The site posed a problem of mixed chemistry. On this antibiotic biosynthesis monooxygenase from Alphaproteobacteria, a helical surface carrying both greasy and acidic side chains lay beside a strand bearing valines and a lysine. A nanobody had to cover the nonpolar parts without stranding the charges among them. Every structure and binding effect described here was predicted by a model, and none was measured.

The target sequence: MFVVTVTFTLKPGTRDTFLPLMVENASTSLREEAGCQQFDVCLGDDPETVFLYEVYDDSAAFSAHLESVHFQSFDTAVADMIATKVVHQYSEVIR

The starting nanobody: DVQLQASGGGSVQAGGSLRLSCVASQNISDSLFLGWYRQVPGSQRERVALITKLRTSYAGSVEGRFTISRDNAKNSIYLQMNNLKPEDSAVYYCRALGEYDYWGQGTQVTVSS

Computed backbone of the complex, before any changes:
């Protein structure tokens, strides 16, 4: 079990364009990637922050996600909408 | 924070070669991926070449002509560009994605026919 969290801070006025692209990438990842177990797009009080909670089989499954066509298309499409992107990885999960 | 400094751009005739360099201020050896991207004014950035933990990959338009490489000891990423074509003219950006997503400032490549 390998957890990845992503926090996006978006540029002002880009959320309505960013979210459909993010949701399509999340949906495609769950549908097309055997190693993607969970992909949540989380919204809080700050309209310019988008949080991702992602669960993969292992770190190799996350690397396969990063190489996928749907991720690469999403990534280049939204590159100019993002002010900051922070990625954390967790290889040990206690339940 | 990691800062990326891109260099090596310039003007060449079609069929020529250039080598782009990108130097990071901090260690990039544990990055999720490293890459080169390019952008023509009015267009989205295009992925040119990528090093992931699994493999290297290239856009179809540059495969066989361009080679991405890294030198972890020098905290550097390179793009060797051979057999350049006018359609390769763009600003080239290096990128290192780890905990943070860092982009270089860009270096202009101009290929004349």
């Amino acid at each position: 079990m390998f957890v990845v969290t992503v926090t996006f801070t978006l540029k002002p006025g880009t959320r309505d364009t960013f979210l459909p692209l993010m949701v399509e990438n999340a949906s495609t990842s769950l549908r097309e990637e055997a190693g993607c177990q969970q992909f949540d797009v989380c919204l809080g009080d700050d309209p310019e922050t988008v949080f991702l909670y992602e669960v993969y089989d292992d770190s190799a499954a996350f690397s396969a996600h990063l190489e996928s066509v749907h991720f690469q298309s999403f990534d280049t499409a939204v590159a100019d909408m993002i002010a900051t992107k922070v990625v954390h990885q967790y290889s040990e999960v206690i339940r | 924070d990691v800062q990326l400094q891109a260099s090596g751009g310039g003007s060449v005739q079609a069929g020529g070669s250039l080598r782009l360099s990108c130097v990071a201020s901090q260690n990039i050896s544990d990055s999720l991926f490293l890459g080169w991207y390019r952008q023509v004014p009015g267009s989205q950035r295009e992925r040119v070449a990528l090093i992931t933990k699994l493999r290297t990959s290239y856009a179809g338009s540059v495969e066989g002509r361009f080679t991405i490489s890294r030198d972890n000891a020098k905290n550097s990423i390179y793009l060797q560009m051979n057999n350049l074509k006018p359609e390769d003219s763009a600003v080239y950006y290096c990128r290192a994605l780890g905990e943070y997503d860092y982009w270089g400032q860009g270096t202009q490549v101009t290929v004349s026919s």

Residues are numbered sequentially along each chain, with no antibody numbering scheme. Each variant was built on the best design so far, the parent sequence.

The first swap was R55K, in CDR2, where the binder's Arg55 lay against the target's helical Glu67 and formed a salt bridge with it. Predicted binding held steady, and the parent sequence stayed. Lysine kept both the packing and the bridge, so either long, positively charged side chain seemed to serve.

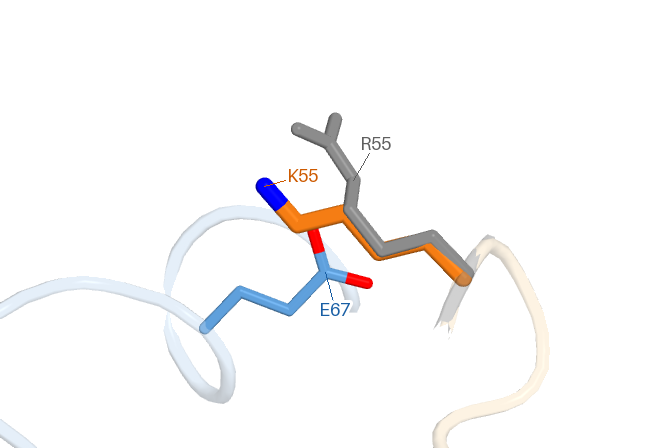
R55K beside Glu67, with the old side chain in gray, the new one in orange and the target in blue. Dashes in these pictures mark polar contacts in a single prediction; some don't hold up in repeat predictions, and the text doesn't count them.

In CDR1, F33L replaced a phenylalanine that rested on the target's Leu66 and Phe71. This made for a better predicted binder and was carried forward. Leu33 only grazed the target's Leu66 and Gln72, while the binder's Leu50 gained contact with Gln72 and its Leu97 eased away from the target's Lys85. The smaller side chain may have let the surfaces settle together differently, though the contacts alone did not explain the gain.

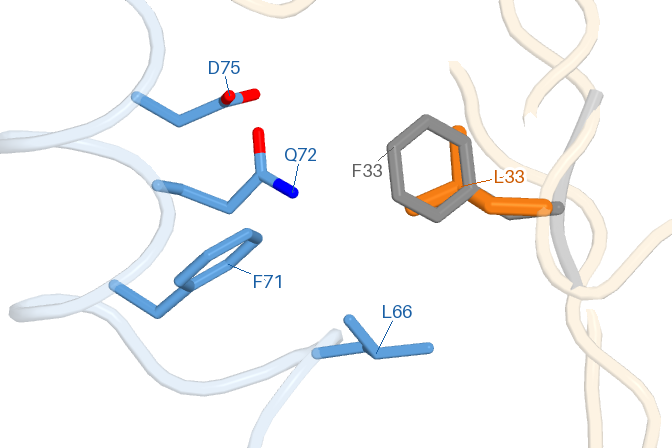
F33L with target residues Leu66, Phe71, Gln72 and Asp75.

Y100W enlarged a CDR3 tyrosine that sat on Val86 of the target's strand. The model judged it strongly destabilizing for binding. Tryptophan still touched Val86, leaving no obvious cause for so large a loss.

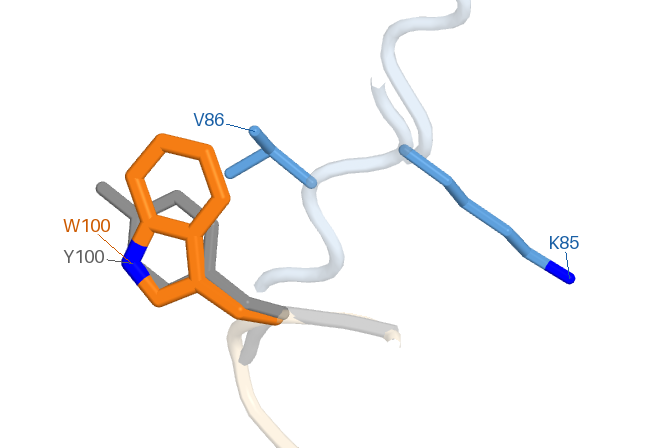
Y100W with the target's Lys85 and Val86.

L32D changed the CDR1 leucine that nestled against the target's Phe62, Val87 and Gln89. With this swap the binder was expected to hold far more loosely. The model could no longer place it reliably, plausibly because a carboxylate is costly to bury against a largely nonpolar patch.

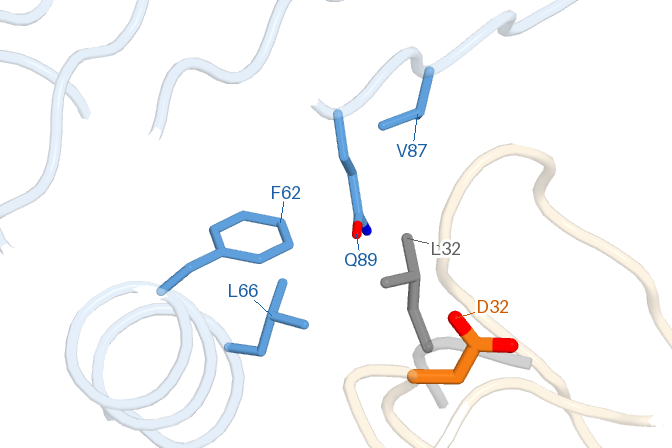
L32D with target residues Phe62, Leu66, Val87 and Gln89.

L32F offered that same patch an aromatic ring in place of leucine. It lowered predicted affinity sharply, and again no dependable complex emerged. Being hydrophobic was evidently not enough, and the ring was probably too bulky for the space.

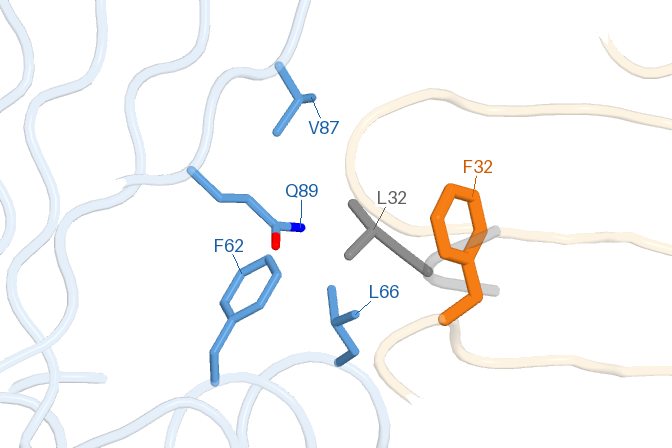
L32F with the target's Phe62, Leu66, Val87 and Gln89.

With L32V, the leucine on Phe62, Val87 and Gln89 became a shorter branched residue. Binding was about the same, per the model, and leucine was retained. Valine touched the target's Phe62 and Leu66, and the binder's Leu33 closed onto Leu66 too. A compact aliphatic residue apparently suited this position, with some latitude in how it sat.

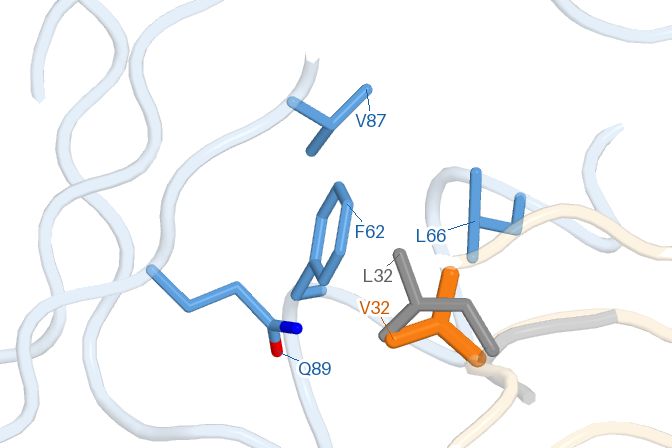
L32V shown with Phe62, Leu66, Val87 and Gln89 of the target.

R55T shortened the CDR2 arginine that was paired with the target's Glu67. The result was a far worse predicted binder, with no trustworthy docking geometry. Threonine lacks both the reach and the charge that arginine and lysine share, and either could have mattered.

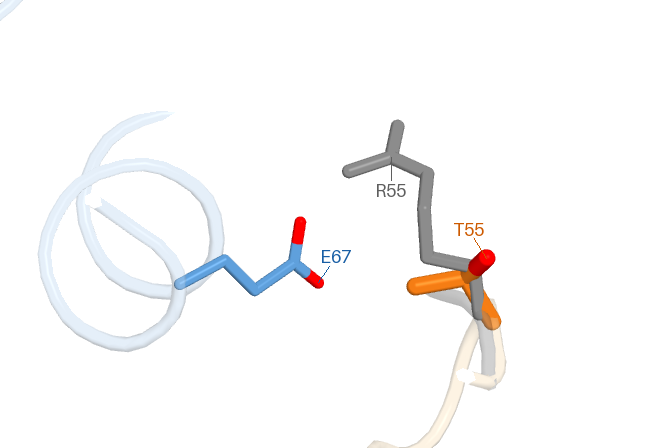
R55T overlaid on the parent's pose, beside the target's Glu67.

In CDR3, L97D put an acid where leucine had brushed the target's Leu66, Lys85 and Val87. The computed verdict was a large loss of binding. Yet Asp97 formed a salt bridge with Lys85, as did the binder's Asp101. Those pairings presumably could not repay the cost of stripping water from a charge near Leu66 and Val87.

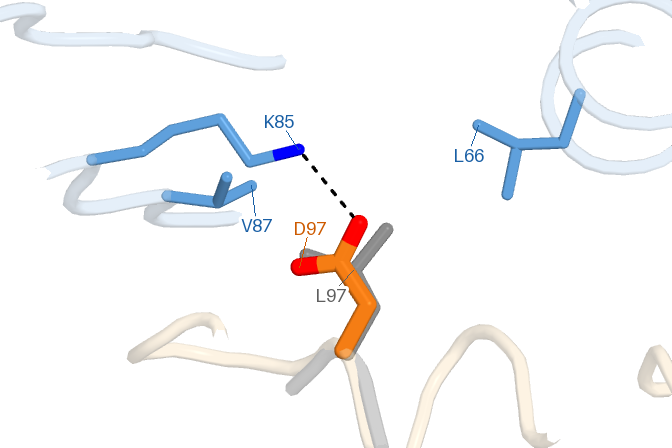
L97D with target residues Leu66, Lys85 and Val87.

D101R reversed the charge of a CDR3 aspartate that lay against the target's Lys85 and close to its similarly charged Asp75. The variant was predicted to bind much more weakly, and its position on the target became uncertain. Any relief near Asp75 was probably outweighed by setting a long cation next to Lys85.

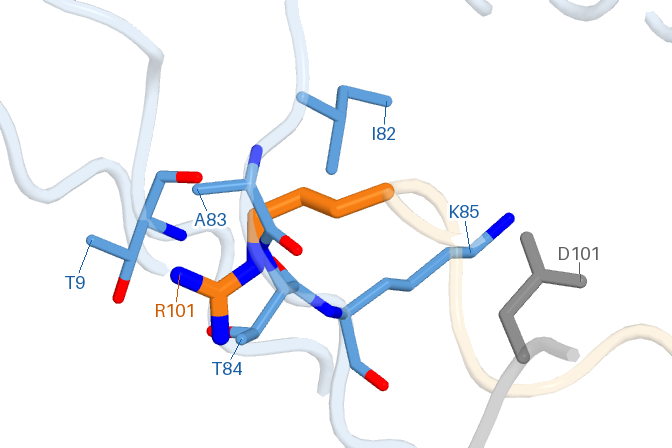
D101R overlaid on the parent's pose, with the target's Thr9, Ile82, Ala83, Thr84 and Lys85.

L33S trimmed the CDR1 leucine that lightly touched the target's Leu66 and Gln72. It reduced modelled affinity. Serine made no consistent contact, and the binder's Leu50 lost its hold on Gln72. Even a lightly engaged leucine seemed to supply useful nonpolar bulk.

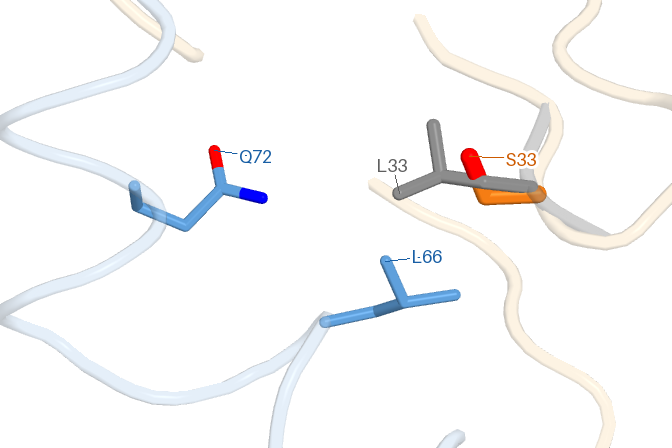
L33S with the target's Leu66 and Gln72.

Next came L50M, at the CDR2 leucine resting on the target's Gln72. Predicted binding rose, and this variant became the parent sequence. Methionine reached Glu67 as well as Gln72. Elsewhere, the binder's framework Gln39 gained a hydrogen bond to the target's Asp80 and its Asp101 gained a backbone hydrogen bond with Lys85, while its Leu32 left Val87. The longer, more flexible side chain probably fitted the helical surface better and shifted the whole binder a little.

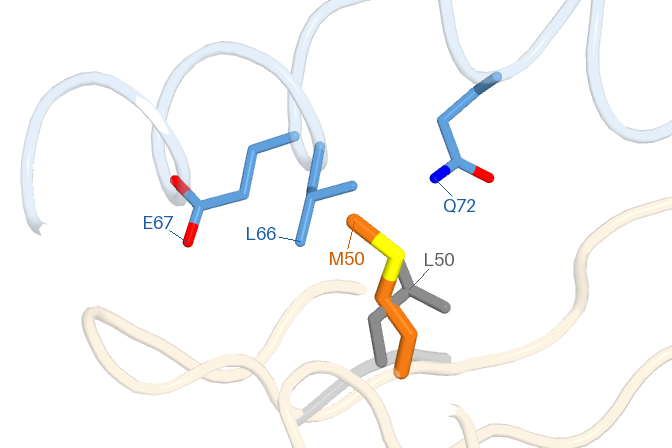
L50M with target residues Leu66, Glu67 and Gln72.

T52G removed the side chain of a CDR2 threonine that touched the target's Glu67 and hydrogen-bonded to it. This made for a better binder in the model, and it too was adopted. Glycine scarcely met Glu67, the binder's Arg55 lost its salt bridge, and Asp101 lost its backbone bond with Lys85. In exchange, the binder's Leu32 and Leu33 settled onto the target's Leu66, and its Lys53 onto Ser63. Making room, or freeing the loop's backbone, may have let CDR1 and CDR2 sit more snugly on the helix.

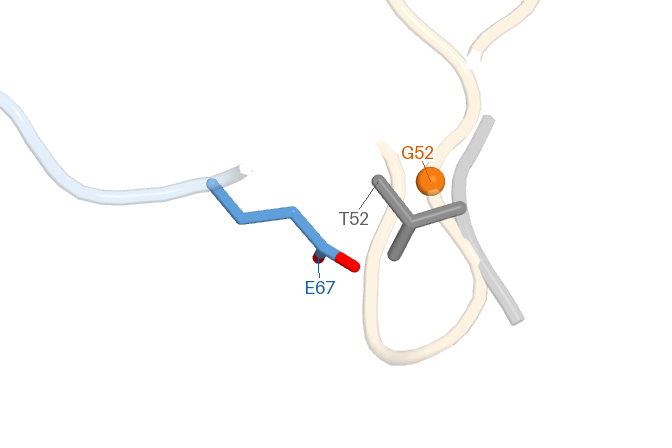
T52G beside the target's Glu67.

R55W was made in this new setting, where Arg55 still lay along the target's Glu67 and shared hydrogen bonds with it involving the backbone of each residue. The swap was computed to be severely destabilizing, leaving no well-defined complex. A broad, rigid indole probably could not follow the path of a slender, charged side chain.

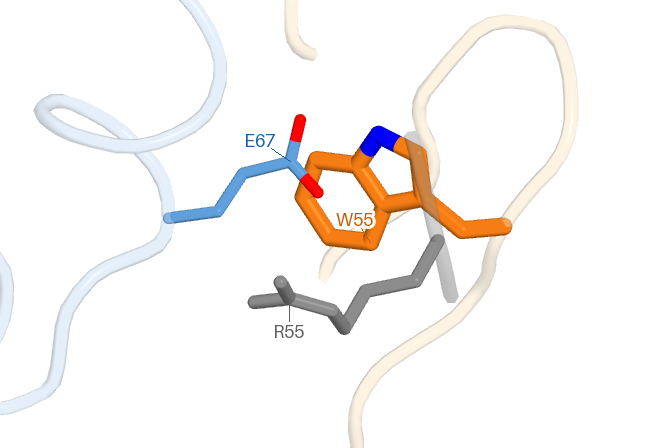
R55W overlaid on the parent's pose, beside the target's Glu67.

L32R changed the CDR1 leucine, which now contacted the target's Phe62, Leu66 and Gln89. The binder was expected to grip far more weakly, and the model found no convincing placement for it. Arginine brought both charge and bulk, the likely faults of aspartate and phenylalanine here.

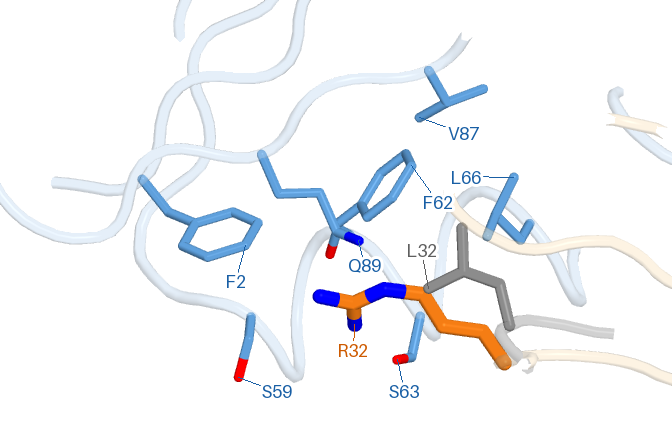
L32R overlaid on the parent's pose, with target residues including Phe62, Leu66, Val87 and Gln89.

L33Q substituted an amide for the CDR1 leucine sitting on the target's Leu66. It cut predicted affinity steeply. Glutamine touched both Leu66 and Glu67, but the binder's Arg55 lost its packing on Glu67 and its hydrogen bond to that residue's backbone. The polar group may have intruded on the CDR2 contact while making a poor partner for Leu66.

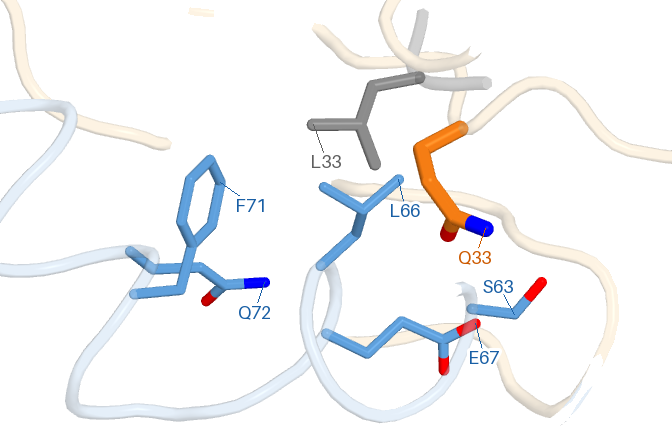
L33Q with the target's Ser63, Leu66, Glu67, Phe71 and Gln72.

R55H exchanged the arginine that lay along and hydrogen-bonded to the target's Glu67 for histidine. Modelled binding dropped a long way, and the binder had no reliable position. Histidine is shorter and mostly neutral. Taken with threonine, tryptophan and lysine, it suggested a need for a long, flexible cation, even without a direct salt bridge.

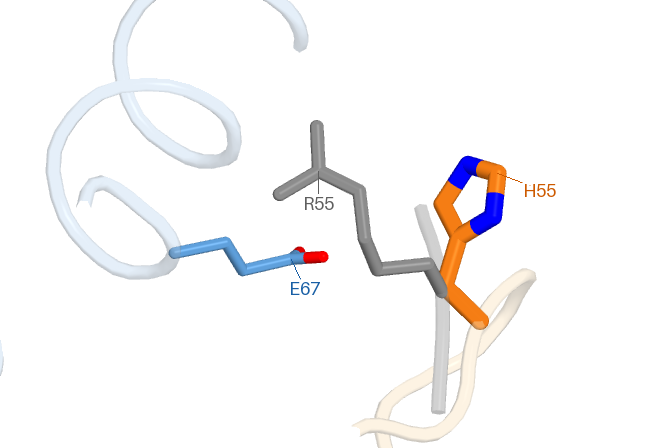
R55H overlaid on the parent's pose, beside the target's Glu67.

L97W enlarged the CDR3 leucine that skimmed the target's Lys85 and Val87. This gave a far worse predicted binder, which the model could not dock with any certainty. Light contact evidently did not imply spare room, and the position seemed to tolerate neither a large ring nor an acid.

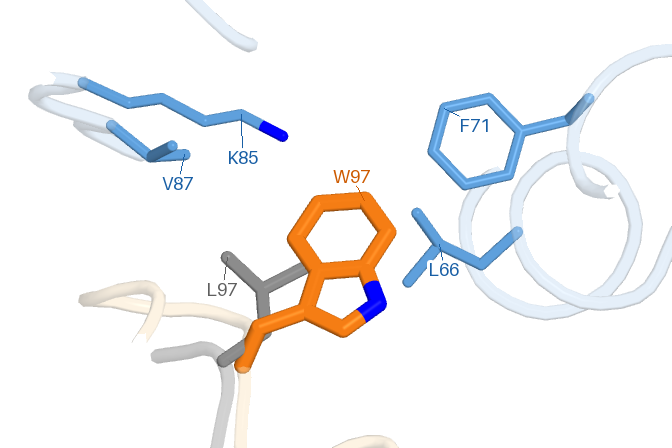
L97W with target residues Leu66, Phe71, Lys85 and Val87.

The best design overall carried F33L, L50M and T52G. It was predicted to bind far better than the starting nanobody, and the model was confident of its interface.

Its sequence: DVQLQASGGGSVQAGGSLRLSCVASQNISDSLLLGWYRQVPGSQRERVAMIGKLRTSYAGSVEGRFTISRDNAKNSIYLQMNNLKPEDSAVYYCRALGEYDYWGQGTQVTVSS

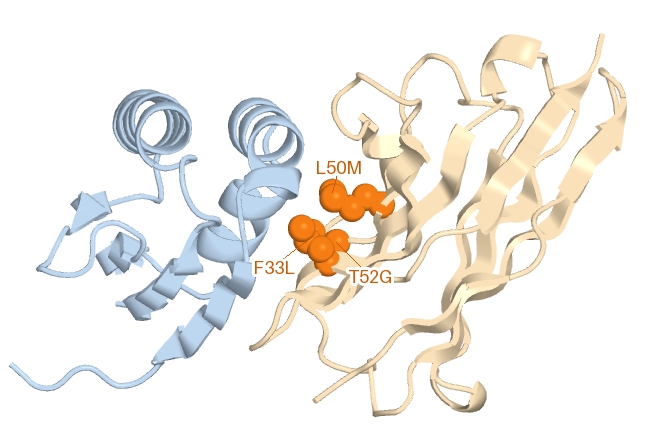
The final complex, with the target in pale blue, the binder in pale orange and the side chains that differ from the start as orange spheres.

Against this target, the predictions favored modest aliphatic side chains over the nonpolar patch at Phe62 and Leu66. That meant leucine at binder position 32, where valine did about as well, and leucine at 33. Near the target's Glu67 and Gln72, they favored methionine at 50, glycine at 52 and a long cation at 55, with lysine matching arginine when tested before the other changes. Along the target's strand, they favored keeping Leu97, Tyr100 and Asp101 in CDR3.

Other contacts supported the final model but were never varied. The binder's Glu99 hydrogen-bonded to the target's Val87 backbone and to His88, its Arg95 paired with Asp75, and its framework Gln39 and Arg45 met Asp80.

The predictions argued against charges or large rings at binder positions 32 and 97, polar residues at 33, short or aromatic residues at 55, tryptophan at 100 and arginine at 101. Overall, a close fit appeared to count for more than any single salt bridge or hydrogen bond.